# A two-helix minibinder on an Archangium repeat protein

The starting design is an 80-residue minibinder that lays two helices across a largely hydrophobic surface of its target, a tetratricopeptide repeat protein from Archangium.

Target sequence: MQTSNSINGKQVNVPPQMAERLVRGEMTVGEFVGLTPNTLYAIANVGYQMLQSGKLDAALVIYKGLVAASPYDSVFHCHLATVYAAQEQYEEAIQSYTQALTYNRGNVDALAGRGEMYLRQSKILEALNDLKAAVEGDPQAKRPSAVRARAMLLGLKEKVDAQQKAAQK

Starting design: MKRLKKILKRIFDILYFFKNKDKIMKEAEESLFDNSGSDKKYKKKKKKKYKEPFKELDELFDKAISLYIYVLNLIKKYLK

On binder helix 1, Ile7 meets the target's Leu22 and Val23, while Phe17 rests against its Ile43, Val61 and Ile62. On helix 2, Phe54, Leu60 and Leu67 cover the target's Val46, Leu35 and Phe32, respectively. All structures, and all verdicts on binding, come from computation rather than experiment. Each variant is built on and compared with the baseline, the best design so far.

## Helix 2 beside the target's Val33

The model suggests that Leu60Met leaves affinity about where it was. Methionine keeps leucine's contacts with target Gly34 and Leu35 and adds Val33, apparently a fair exchange of one flexible hydrophobic side chain for another. The baseline keeps leucine.

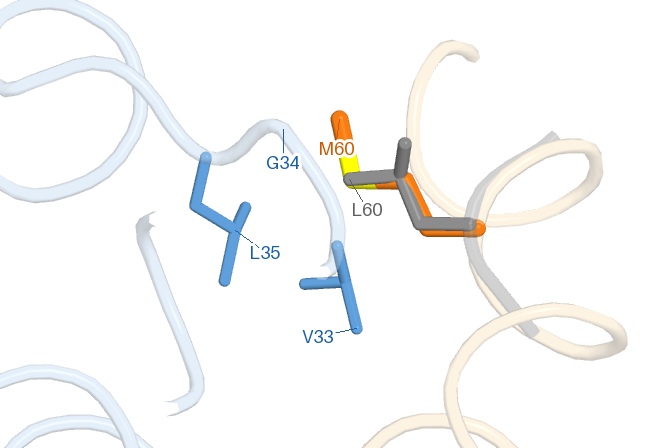
Leu60Met beside target Val33, Gly34 and Leu35, with the old side chain gray, the new one orange and the target's residues blue. Each close-up shows one of several predicted models, with close polar atoms joined by dashes; a bond that most other predictions lack is treated as absent in the text.

Lys63Pro is predicted to be neutral for binding and is not kept. Lysine lies against target Val33, whereas proline only grazes Val33 and Phe32. Proline also tends to disturb helices, so the tolerance suggests that little depends on this position.

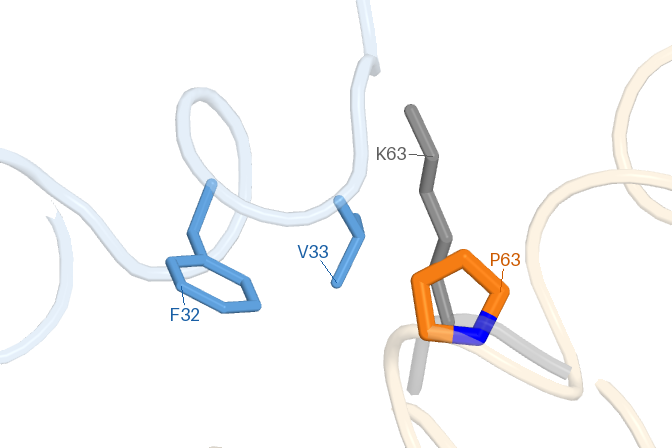
Lys63Pro with target Phe32 and Val33.

## Helix 1 and the central hydrophobic surface

After Ile11Val/Ile14Val/Ser31Ile/Ser66Asp, predicted affinity is higher, and this variant becomes the baseline. Val11 still meets target Val29, while Val14 gives up that contact but holds Ala68 and Ala69. Asp66 loses serine's packing against target Val12. Ile31 settles against target Met50, Ser53 and Lys55, which serine hardly reached. That added hydrophobic coverage is a plausible source of the gain, but no mutation is isolated.

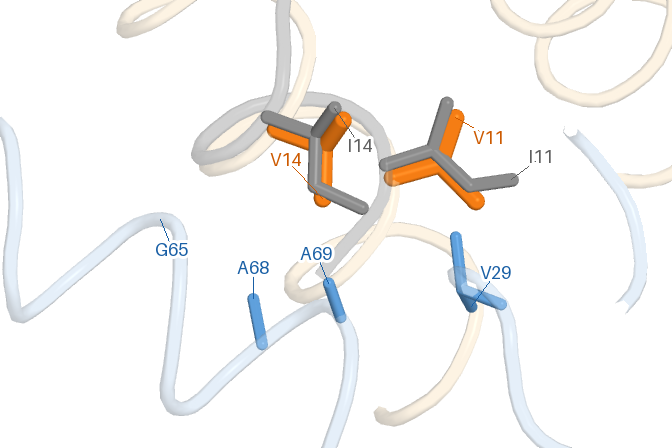
Ile14Val and Ile11Val near target Val29, Gly65, Ala68 and Ala69.

According to the model, Ile24Phe lowers affinity, so isoleucine stays. The ring keeps isoleucine's contacts with target Ala58, Val61 and Ile62 and adds Met50. However, binder Phe17 loses target Val61, and binder Leu57 loses target Ile43. The extra bulk may unsettle neighboring packing, a cost that a new salt bridge from binder Glu30 to target Lys55 does not repay.

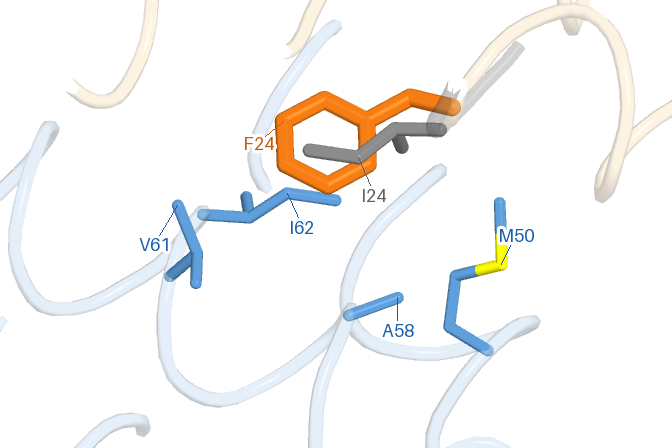
Ile24Phe among target Met50, Ala58, Val61 and Ile62.

Tyr16Phe/Phe17Tyr/Leu60Tyr/Asp66Ala is predicted to be strongly detrimental and is discarded. Phe16 loses tyrosine's hold on target Val61. Tyr17 leaves target Ile43 and Ile62 for Lys64 and Gly65, perhaps because its hydroxyl suits the hydrophobic site poorly. Tyr60 gains a hydrogen bond to the backbone of target Gly34, and Ala66 meets target Val12. The shift at 17 is a reasonable suspect, though the mutations cannot be separated.

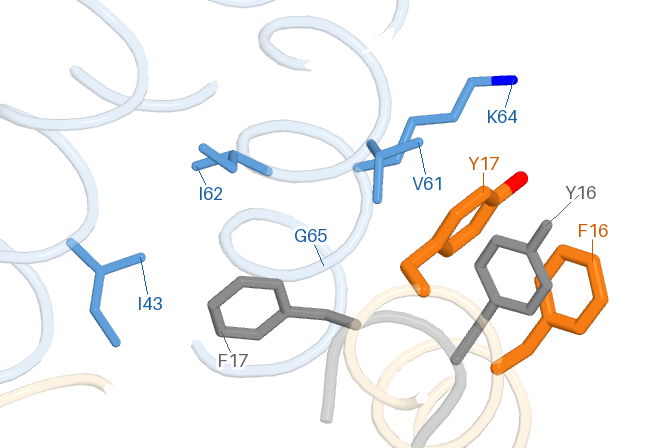
Phe17Tyr and Tyr16Phe near target Ile43, Val61, Ile62, Lys64 and Gly65.

## The center and rim of the interface

After Asp66Asn, computed affinity is about the same, and aspartate stays. Both side chains only brush the target loop around Asn13, so the charge here seems unimportant.

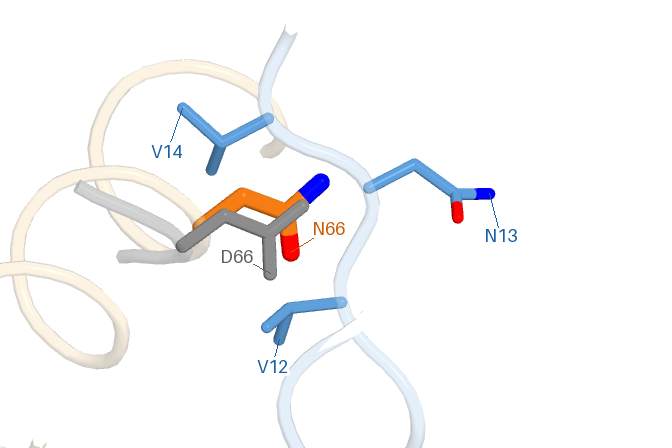
Asp66Asn beside target Val12, Asn13 and Val14.

The model suggests that Leu4Met/Phe17Trp/Ala64Asp/Asp66Arg leaves affinity far lower, and it is dropped. The complex cannot be placed reliably, so the new contacts are unknown. In the baseline, Leu4 meets target Val23, and Ala64 lies close to target Val33. Tryptophan might crowd Phe17's site, or Asp64 might bring charge to a nonpolar surface, but both are conjectures.

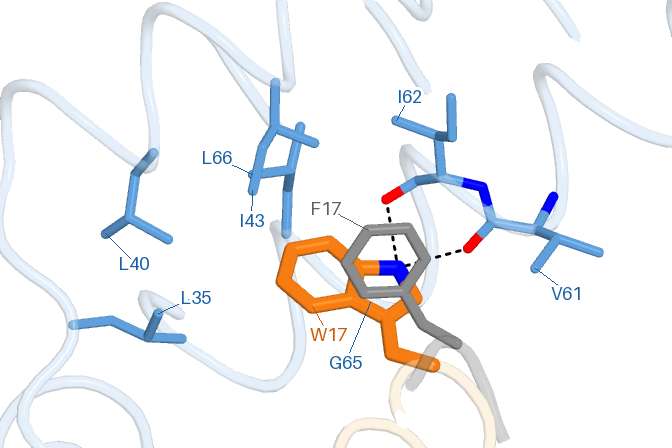
Phe17Trp with target Leu35, Ile43, Val61, Ile62 and Leu66.

Arg3Lys/Phe17Asp/Glu27Lys/Leu60Ile is predicted to be very damaging to binding and is set aside. It too yields no trustworthy arrangement. Aspartate would put a charge where Phe17 covers target Ile43, Val61 and Ile62, which is usually costly. Yet the variant also replaces Arg3, which hydrogen-bonds to the backbone of target Val23, puts a positive charge near target Lys55 and reshapes position 60.

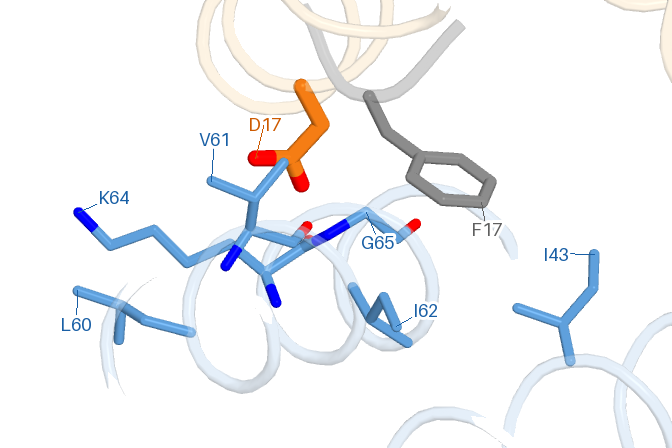
Phe17Asp, with the variant laid onto the baseline's pose, near target Ile43, Val61 and Ile62.

With Ile31Trp, expected affinity is essentially unchanged, so isoleucine remains. Tryptophan retains target Ser53 but gives up Met50 and Lys55. This cautions against crediting the earlier gain to Ile31's particular contacts.

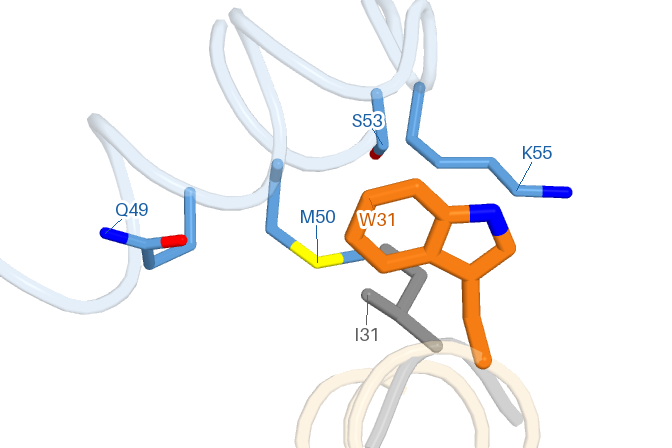
Ile31Trp near target Gln49, Met50, Ser53 and Lys55.

The model puts affinity after Asp13Glu/Tyr16Ser/Pro53Asp/Tyr70Ile about where it was, and the baseline stands. The longer Glu13 reaches target Lys64 and Ala68. Meanwhile Ser16 scarcely meets target Val61, Asp53 loses target Ala42, and Ile70 keeps target Val14 but not Ala19. Either these contacts are dispensable or gains offset them, including new packing of binder Met25 against target Val46.

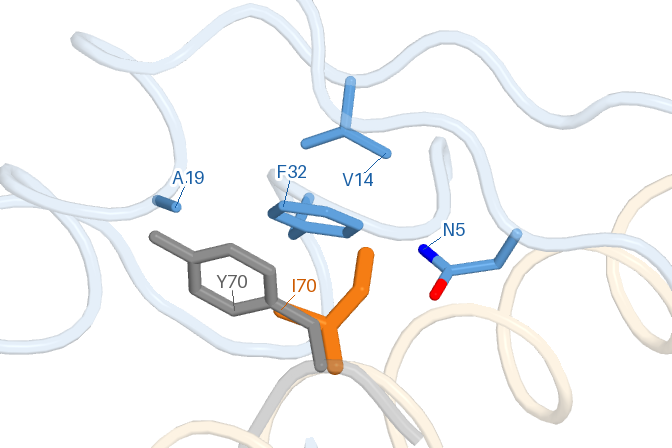
Tyr70Ile with target Asn5, Val14, Ala19 and Phe32.

## Along helix 2 and its neighbors

Leu4Ile/Arg10Glu/Leu67Arg/Tyr70Asn is predicted to harm binding severely and is not adopted. Ile4 loses target Val23, Glu10 loses target Pro71, and Asn70 leaves target Val14 and Ala19. Arg67 hydrogen-bonds to the backbone of target Phe32 but abandons Leu22 and Val29, which leucine covered. Together, these losses of nonpolar packing probably outweigh the new bond.

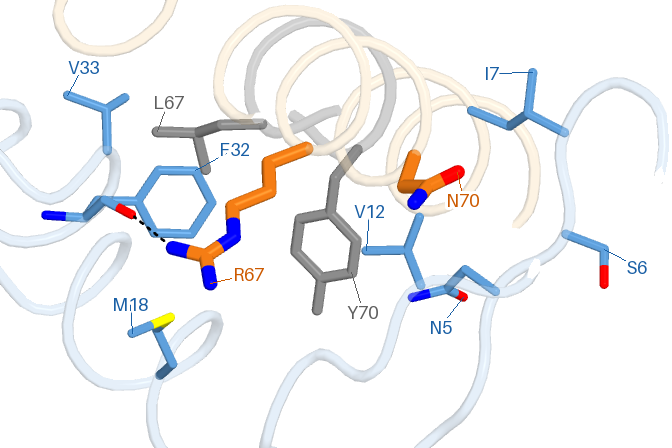
Leu67Arg and Tyr70Asn near target Val12, Met18, Phe32 and Val33.

After Leu60Thr, modelled affinity is lower, and leucine is retained. Threonine touches target Val33 and Leu35 but loses Gly34. Since methionine is tolerated, this site seems to prefer a longer hydrophobic side chain to a short, partly polar one.

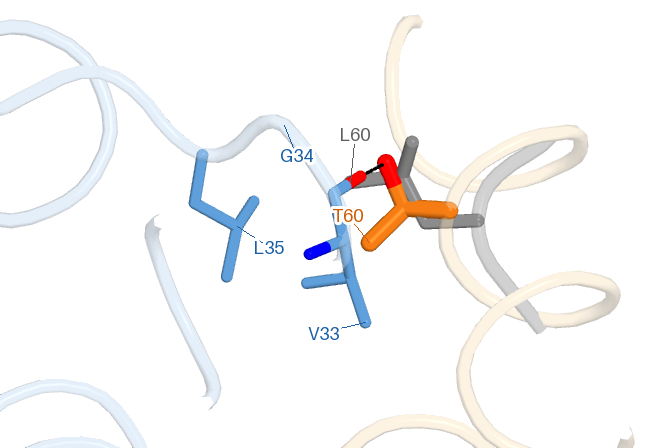
Leu60Thr beside target Val33, Gly34 and Leu35.

The model suggests that Leu4Met/Leu32Ser/Phe54Val/Leu60Phe leaves affinity much lower, so it goes no further. Met4 loses target Val23, and Ser32 loses a faint contact with target Gln49. Val54 no longer reaches target Val46 as phenylalanine did. Phe60 keeps leucine's partners and adds target Val33. Lost packing at 4 and 54 could explain the drop, although the ring at 60 may contribute.

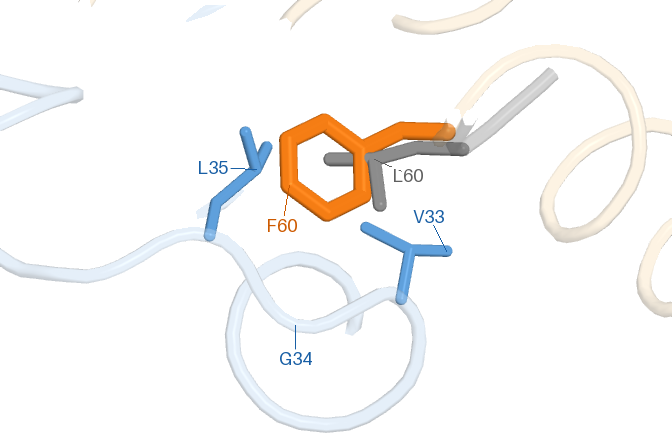
Leu60Phe against target Val33, Gly34 and Leu35.

Pro53Thr is predicted to be beneficial and joins the baseline. Both residues contact target Ala42, so the local packing does not explain the gain. Threonine restores a backbone NH and may let helix 2 settle differently. Binder Phe18, Glu27 and Tyr50 pick up target Leu35, Met50 and Asn45, respectively, while binder Glu56 loses its hydrogen bond to target Thr39.

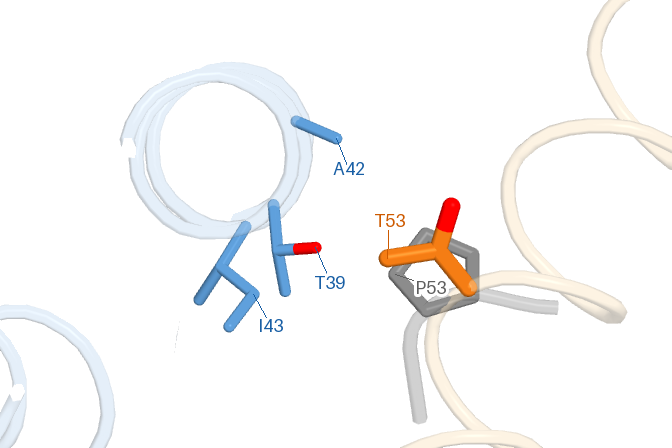
Pro53Thr near target Thr39, Ala42 and Ile43.

After Lys63Leu, predicted affinity is about the same, and lysine stays. Leucine adds target Phe32 to the Val33 contact, but binder Phe18, Glu27 and Leu67 each lose some packing. As with proline, the position appears permissive.

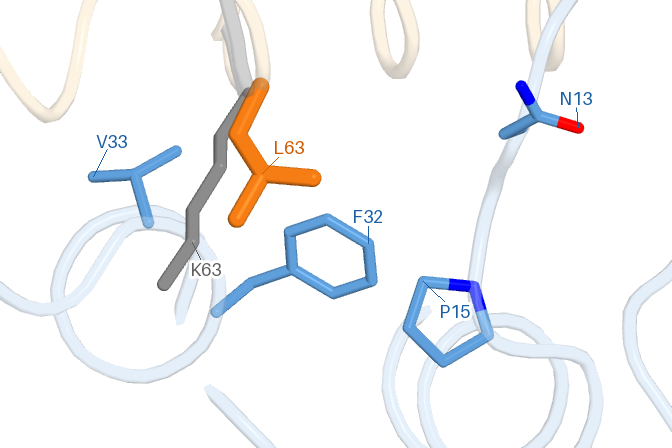
Lys63Leu with target Asn13, Pro15, Phe32 and Val33.

In the model, Phe17Leu/Glu27Pro/Ile31Leu/Leu67Gln leaves affinity far lower, and the baseline holds. Leu17 keeps target Val61 and Ile62 but loses Ile43. Gln67 hydrogen-bonds to the backbone of target Phe32 while losing Leu22 and Val29, much as arginine did. Pro27 adds target Lys55 but may strain helix 1, and Leu31 loses target Ser53. Poorer coverage at 17 and 67 is a likely, though unisolated, cause.

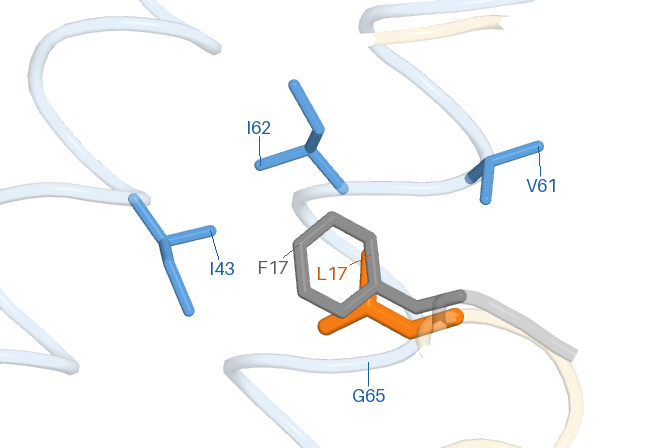
Phe17Leu near target Ile43, Val61, Ile62 and Gly65.

## What the target wants from a binder

The best design carries Ile11Val/Ile14Val/Ser31Ile/Pro53Thr/Ser66Asp. It is predicted to bind better than the starting design, with a confidently modelled interface.

Final design: MKRLKKILKRVFDVLYFFKNKDKIMKEAEEILFDNSGSDKKYKKKKKKKYKETFKELDELFDKAIDLYIYVLNLIKKYLK

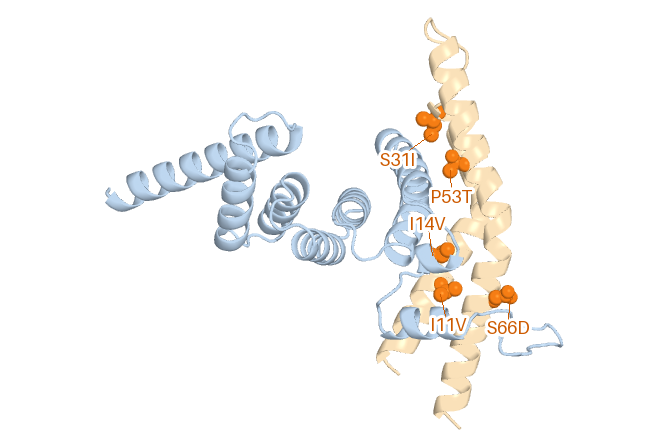
The final complex, with the target pale blue, the binder pale orange and side chains that differ from the start as orange spheres.

The predictions favor well-fitted hydrophobic side chains along both binder helices. The clearest preferences, drawn from single mutations, are isoleucine over phenylalanine at 24, facing target Val61 and Ile62; leucine or methionine over threonine at 60, facing target Gly34 and Leu35; and threonine over proline at 53, facing target Ala42.

They also favor keeping binder Phe17 on target Ile43, Val61 and Ile62, Leu67 on target Leu22, Val29 and Phe32, Phe54 on target Val46, and Leu4 on target Val23. Every variant replacing one of these fares far worse in the model, though always with other mutations present. Binder positions 31, 63 and 66 accept the single substitutions tried. The predictions argue against crowding position 24, putting polar groups into the hydrophobic sites, and giving up nonpolar packing to gain a hydrogen bond.